Our target is an ASCH domain-containing protein from Lachnospiraceae. The site we are looking at is a stretch of strands and the helical region beside them, where aromatic and aliphatic side chains lie among charged ones.

Here is the target: MDRAFIVKEHWGNLILDGSKPWEIRGTGTQVRGRVGVIFSGTGMIQGSVEIVGSSLLLREDFDMFRKYHHIPGEFDSLPYGEPHIWYLKEAIRFTEPIPYRHPQGAVIWVNLSKGERKE

And here is the starting design, a 67-residue minibinder: MKGMNKKEKKKERKKIIKQLLVQIREAIASIEKLLKAKGTKKDKKQIPDFLAQIIAQTRYIMYLLAQ

Folding the sequences together gives this model.
């Protein structure tokens, strides 16, 4: 596990409970495999999840699969011009969250490489 | 796809469709594995999640083909 993504605690709890297999973001991702889940503002990796794919979110699927993304309201109210799905599987909540060093300016992704700080 | 001409957009759409087909094939393989295994309730719960992914990605392929 060499990277983690940052998510607000409410959404992060749904992800780690396995209740939210669709994470909605403003862009797609090419990241695959097991990644850490950081709750924004905690300084901690709270668990991990498998990213298995990504694709554009269409209105029909926003409406049909609300139970997978948990976002209330209308598709047009999303704060993204081209919302994308990150497909999540096999969420694991850690019994002891893991401290990490938050890189300056990290907003979405954190590189967890040992002994190396990105640029 | 901003800044692309018509030919470049068509090439990019075909690239995206190929990537989606790979992801769909992997999701199908995951479902087949879950159906063969003596799994837990948690393992069987994942089959609908993979099916929802396949539906959404198939709809996106249809959207791209209609462009």
């Amino acid at each position: 596990m060499d990277r983690a993504f940052i998510v607000k605690e409410h959404w992060g709890n749904l992800i780690l409970d396995g209740s939210k297999p669709w994470e909605i973001r403003g862009t797609g991702t090419q990241v695959r495999g097991r990644v850490g889940v950081i709750f924004s503002g905690t300084g901690m990796i709270q668990g991990s999840v498998e990213i298995v794919g990504s694709s554009l979110l269409l209105r029909e699927d926003f409406d049909m699969f609300r139970k997978y993304h948990h976002i209330p309201g209308e598709f047009d109210s999303l704060p993204y011009g081209e919302p994308h799905i990150w497909y999540l599987k096999e969420a694991i909540r850690f019994t002891e969250p893991i401290p990490y060093r938050h890189p300056q300016g990290a907003v979405i992704w954190v590189n967890l490489s040992k002994g190396e700080r990105k640029e | 796809m901003k800044g692309m001409n018509k030919k470049e957009k068509k090439k990019e759409r075909k690239k995206i469709i190929k990537q989606l087909l790979v992801q769909i094939r992997e999701a199908i393989a995951s479902i087949e594995k879950l159906l063969k295994a003596k799994g837990t309730k948690k393992d069987k719960k994942q089959i609908p999640d993979f099916l929802a992914q396949i539906i959404a990605q198939t709809r996106y392929i249809m959207y791209l083909l209609a462009q």

Every structure and every change in binding here is computed, not measured.

The binder's second helix makes most of the contacts, and positions sit there unless I say otherwise. Each round changes the working design, the best one so far.

Round one is D49→R + F50→M. Binder D49 rests on target P21, and F50 on target K89. The variant is predicted to bind far worse. No reliable pose emerges, and we cannot apportion the blame.

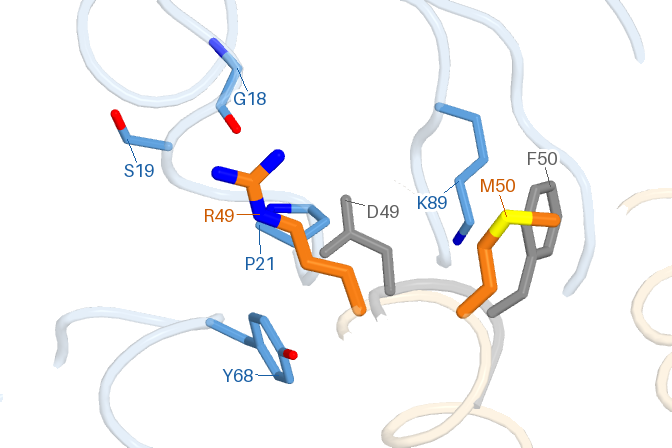
D49→R + F50→M overlaid on the earlier pose, with old side chains gray, new ones orange and target residues, including P21, Y68 and K89, blue. In every panel, a dashed line is a polar contact in that particular model; the text counts only contacts that most of the models share.

Round two, F50→Q, changes only the ring against target K89. When it enters the working design, predicted binding is greatly weakened. The binder has no clear placement, so the ring may help seat the starting design.

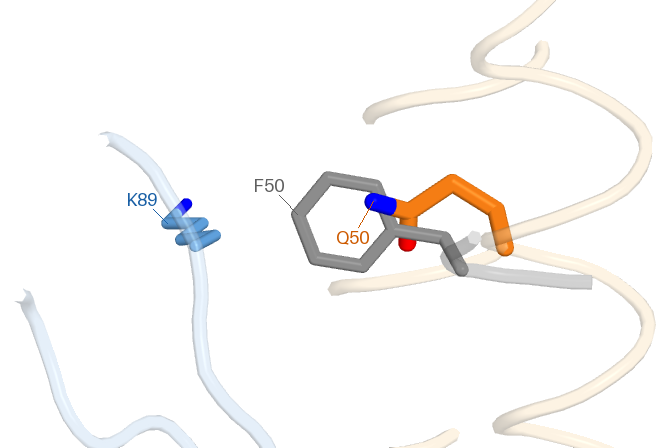
F50→Q beside target K89.

Round three is Y63→W, where tyrosine lies against target L58. Under this swap, modelled binding is much worse. The pose is uncertain, but the larger ring may not fit.

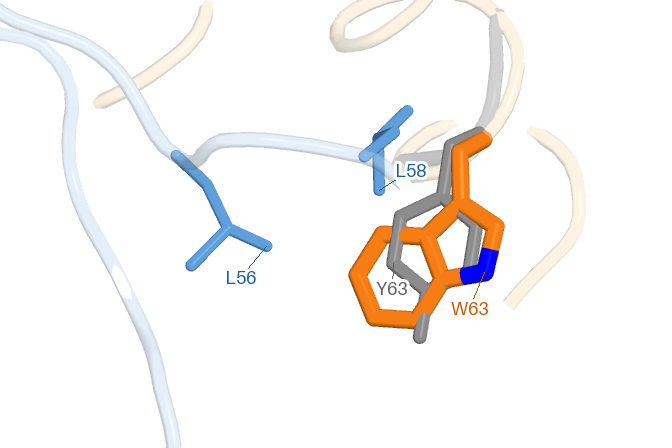
Y63→W on the earlier pose, with target L56 and L58.

Round four is R59→E + Y60→K. Binder R59 touches target L58 and E60 and forms a salt bridge with D61, while Y60 covers target S55 and L56. This variant is expected to bind far worse. The binder shifts: E59 meets target S55, and K60 pairs with D61, touches W22 and F65, and hydrogen-bonds to the L56 backbone. Perhaps the acidic patch repels glutamate and draws lysine in.

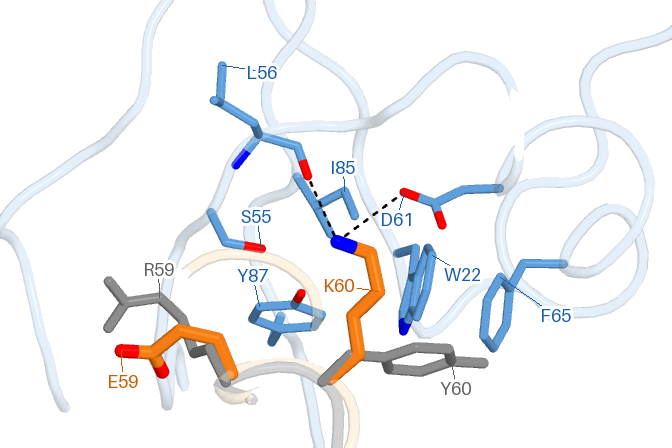
R59→E + Y60→K near target S55, L56 and D61, with the old binder overlaid on the new pose.

Round five, R59→F + Y63→V, replaces the partner of target D61 and the tyrosine on L58. With these swaps, computed binding falls sharply. There is no dependable pose, and losing either the charge or the tyrosine ring could be responsible.

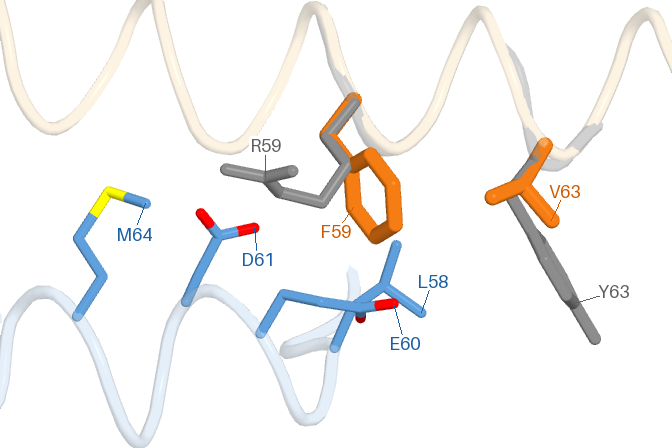
R59→F + Y63→V on the earlier pose, with target L58, E60 and D61.

Round six takes Y60→K alone, replacing the ring over target S55 and L56. Under it, predicted binding is far worse. The pose moves again, with lysine reaching target D61, the L56 backbone, W22, F65 and Y87. This swap is harmful by itself, plausibly because the new salt bridge pulls the helix out of place.

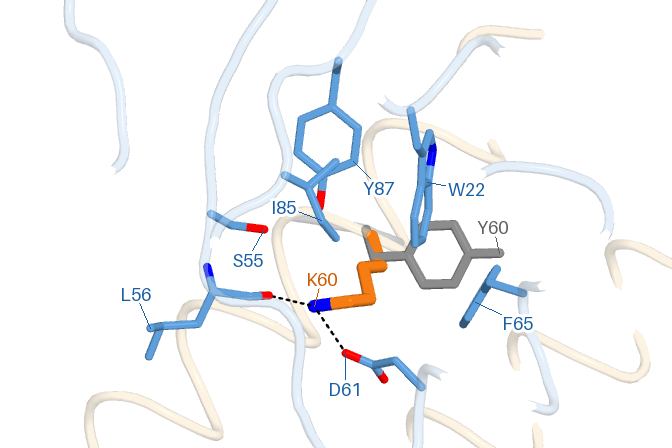
Y60→K near target W22, L56 and D61, with the old binder overlaid on the new pose.

Round seven is L20→H + A52→F. Binder L20, in the first helix, grazes target S54 and S55, and A52 sits against target F65 and Y68. The variant is modelled to bind much worse. No firm pose appears; phenylalanine may crowd the target's rings, though histidine could contribute.

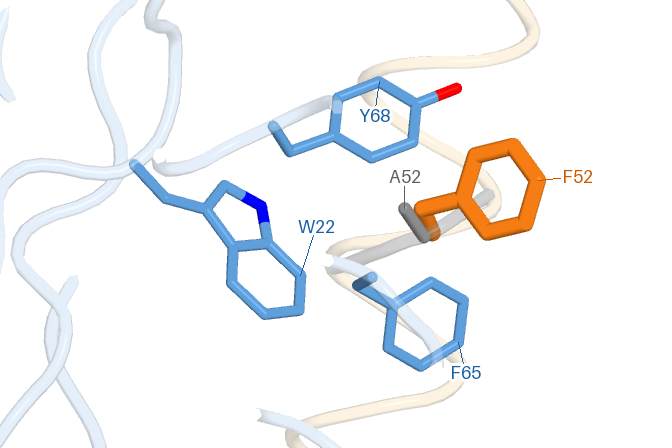
A52→F with target W22, F65 and Y68.

Round eight, A52→E + Y60→L, changes that same alanine and the tyrosine on target S55 and L56. When both go in, predicted binding is severely weakened. The placement is unresolved. A charge among aromatic rings could be costly, as could losing the tyrosine.

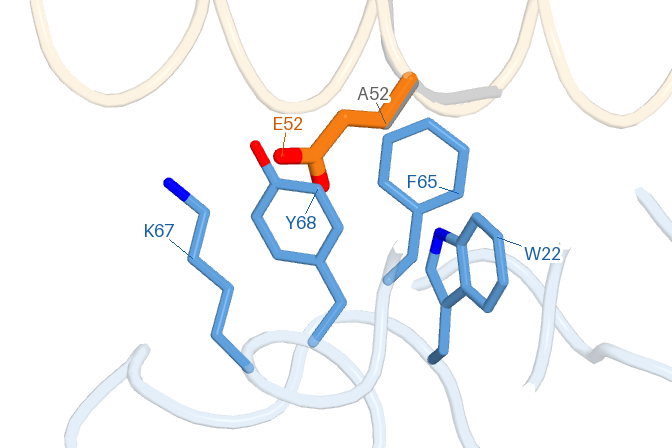
A52→E on the earlier pose, with target W22, F65 and Y68.

Round nine is A56→Y, where alanine nestles against target W22 and D61. Under this swap, computed binding is far worse. We get no trustworthy pose, probably because the helix lies too close here to admit a ring.

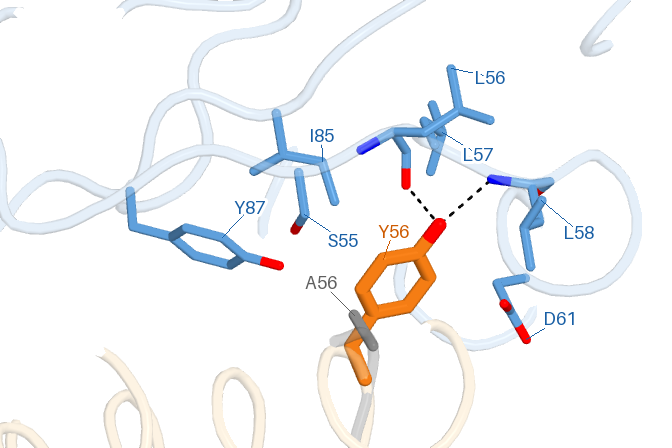
A56→Y with target L56, D61 and Y87.

Round ten is A52→F + Q57→W, replacing the alanine on target F65 and Y68 and the glutamine on Y87. The variant is expected to bind much worse. It finds no convincing position, and added bulk at either place might explain that.

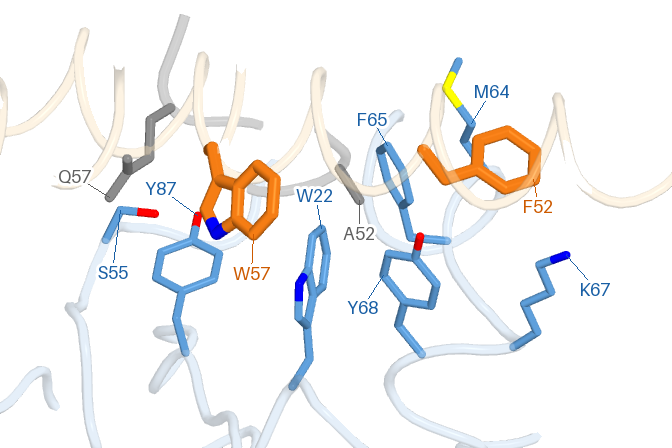
A52→F + Q57→W with target F65, Y68 and Y87.

Round eleven, D49→S + R59→L, changes the aspartate on target P21 and the arginine paired with D61. With these swaps, predicted binding is weakened. In an altered pose, S49 hydrogen-bonds to target K89 and touches E90, while L59 holds no lasting contact. The missing salt bridge is a likely contributor.

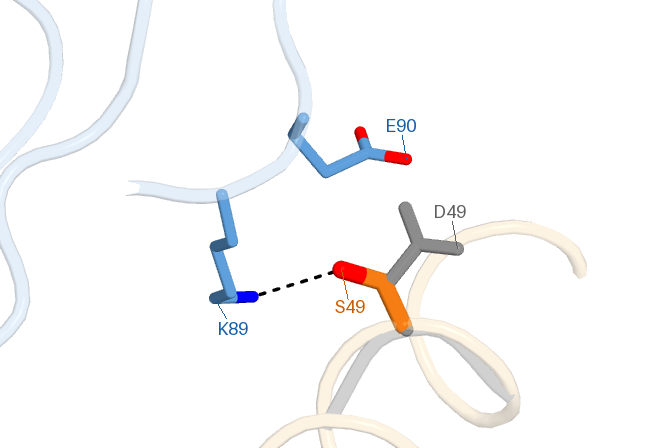
D49→S near target K89 and E90, with the old binder overlaid on the new pose.

Round twelve is L20→I + Q57→Y. The leucine skims target S54 and S55, and the glutamine leans on Y87. Under this pair, modelled binding is far worse, with no settled pose. A ring at 57 is again suspect, though not tested alone.

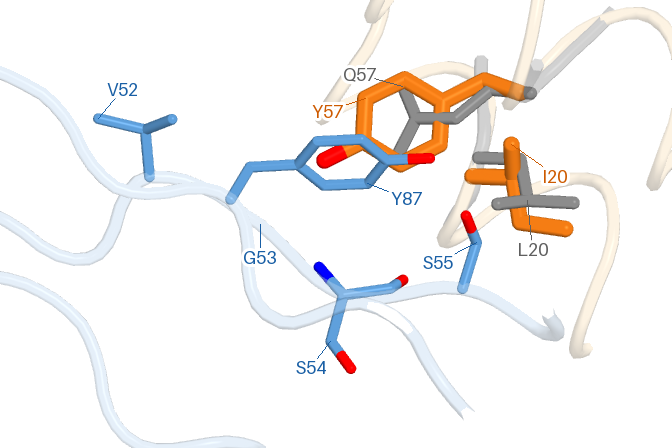
L20→I + Q57→Y on the earlier pose, with target S54, S55 and Y87.

Round thirteen is F50→Y + Q53→K, whose original side chains touch target K89 and Y87 respectively. The variant is predicted to bind worse. K53 reaches target V52 and Y87, but Y50 only brushes K89, and binder D49 leaves P21. Those losses may outweigh the gain, and the starting sequence remains our working design.

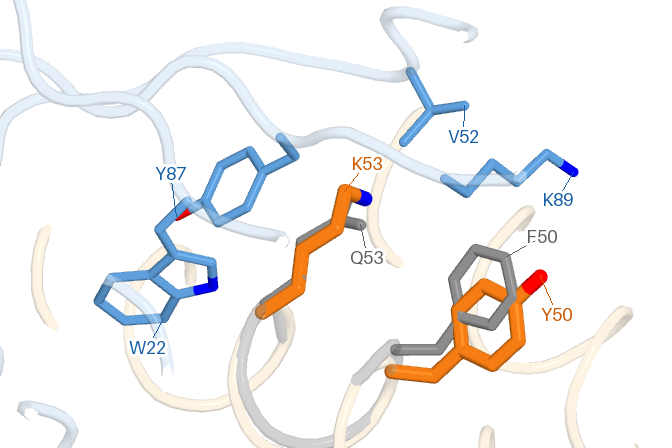
F50→Y + Q53→K with target V52, Y87 and K89.

Round fourteen is Q23→E + Q53→M. Binder Q23, in the first helix, touches target G53 and hydrogen-bonds to the S54 backbone; Q53 lies on target Y87. When these go in, predicted binding improves, and this becomes the working design. E23 stays on G53 and forms a salt bridge with target R32, while M53 spans target V52 and Y87. Binder D49 trades P21 for a hydrogen bond to target Y68. Both charge pairing and hydrophobic packing plausibly help, but we cannot separate them.

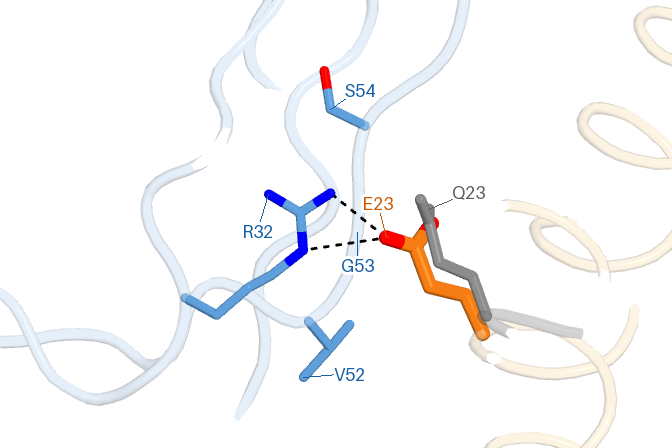
Q23→E with target R32, G53 and S54.

Round fifteen, D49→Q, replaces the aspartate now bonded to target Y68. Under this swap, computed binding is better, so we keep it. Q49 lies against both target P21 and Y68, although binder P48 loses its backbone hydrogen bond to Y68. The longer, neutral side chain probably suits these two rings better.

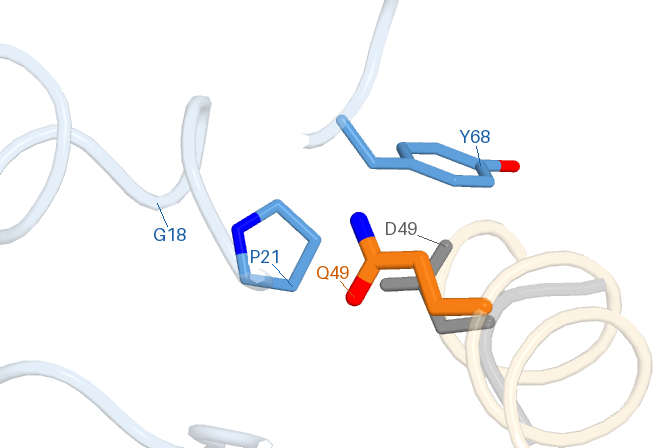
D49→Q with target G18, P21 and Y68.

Round sixteen is F50→E + Y63→F. Binder F50 touches target K89, and Y63 now covers target L56 and L58. The variant is expected to bind about equally, and we leave it aside. E50 forms a salt bridge with K89, and F63 keeps both leucines. Charge pairing may substitute for packing, and the hydroxyl looks dispensable, unless opposite effects cancel.

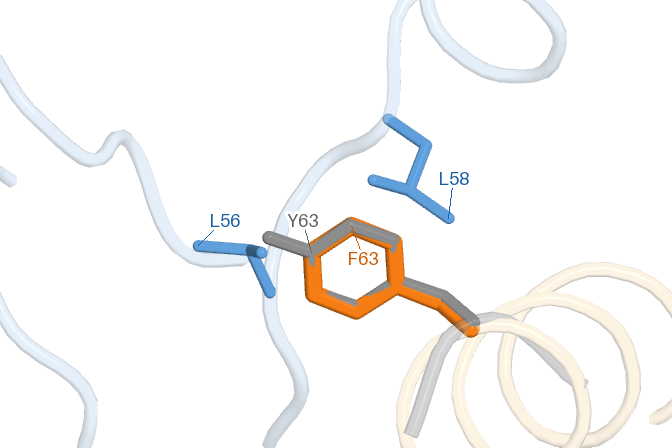
Y63→F with target L56 and L58.

Round seventeen, F50→D + I55→Y, changes the ring on target K89 and the isoleucine on F65. When they are introduced, predicted binding is essentially unchanged, so the working design stands. D50 pairs with K89, binder S30 and Q46 also reach that lysine, and Y55 covers target M64 and F65. The contacts don't explain why nothing is gained.

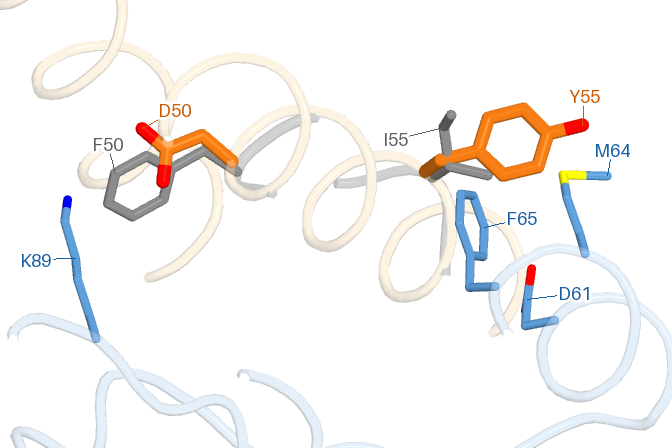
F50→D + I55→Y with target M64, F65 and K89.

Round eighteen is P48→K + Y60→H. The proline hardly reaches target Y68, and the tyrosine rests on S55 and L56. Under this pair, modelled binding is better, and we keep both. K48 remains marginal, while H60 preserves the packing and adds a hydrogen bond to the target's L56 backbone. Binder L20 settles on target S55, E23 bonds to the S54 backbone, and F50 leaves K89. Lysine at 60 also bonded to L56, so histidine's appeal may be making that bond while remaining a ring in the same place. Removing proline could also help the helix.

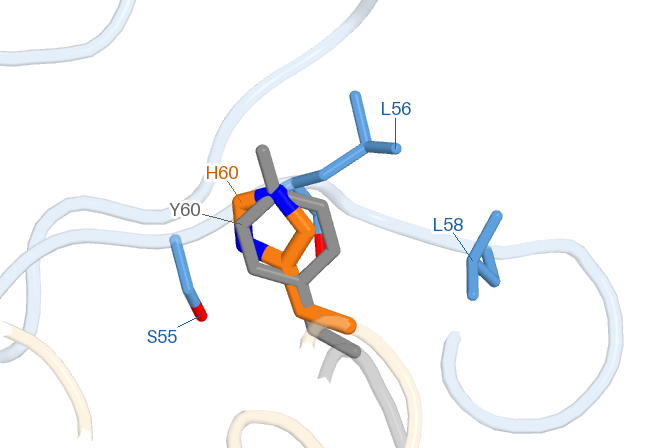
Y60→H with target S55, L56 and L58.

That gives us the best design overall, Q23→E + P48→K + D49→Q + Q53→M + Y60→H. It is predicted to bind far better than the start, with a confidently modelled interface.

Its sequence is: MKGMNKKEKKKERKKIIKQLLVEIREAIASIEKLLKAKGTKKDKKQIKQFLAMIIAQTRHIMYLLAQ

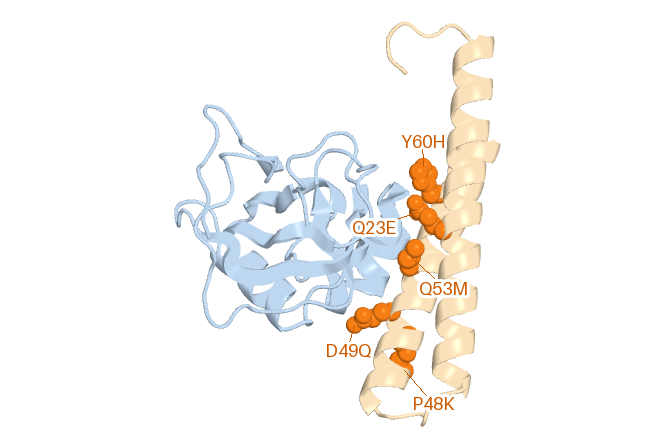
The final complex, with the target pale blue, the binder pale orange and side chains that differ from the start as orange spheres.

So what does this target want? The predictions favor a helix lying close against it, with alanines at binder positions 52 and 56 facing target F65, Y68 and W22. Around these they favor neutral glutamine at 49 against target P21 and Y68, the only gain traced to a single swap, and methionine at 53 and glutamine at 57 on target Y87.

They also favor matched charges, with arginine at 59 for target D61 and glutamate at 23 for target R32. Modest rings suit target L56 and L58: histidine at 60, and tyrosine or perhaps phenylalanine at 63. Position 50 seems to depend on context, rejecting glutamine early but accepting acids in later pairs.

The predictions argue most directly against tyrosine at 56, lysine at 60 and tryptophan at 63. From paired swaps, and so with less certainty, they also discourage bulk or charge at 52, rings at 57, and giving up the arginine at 59.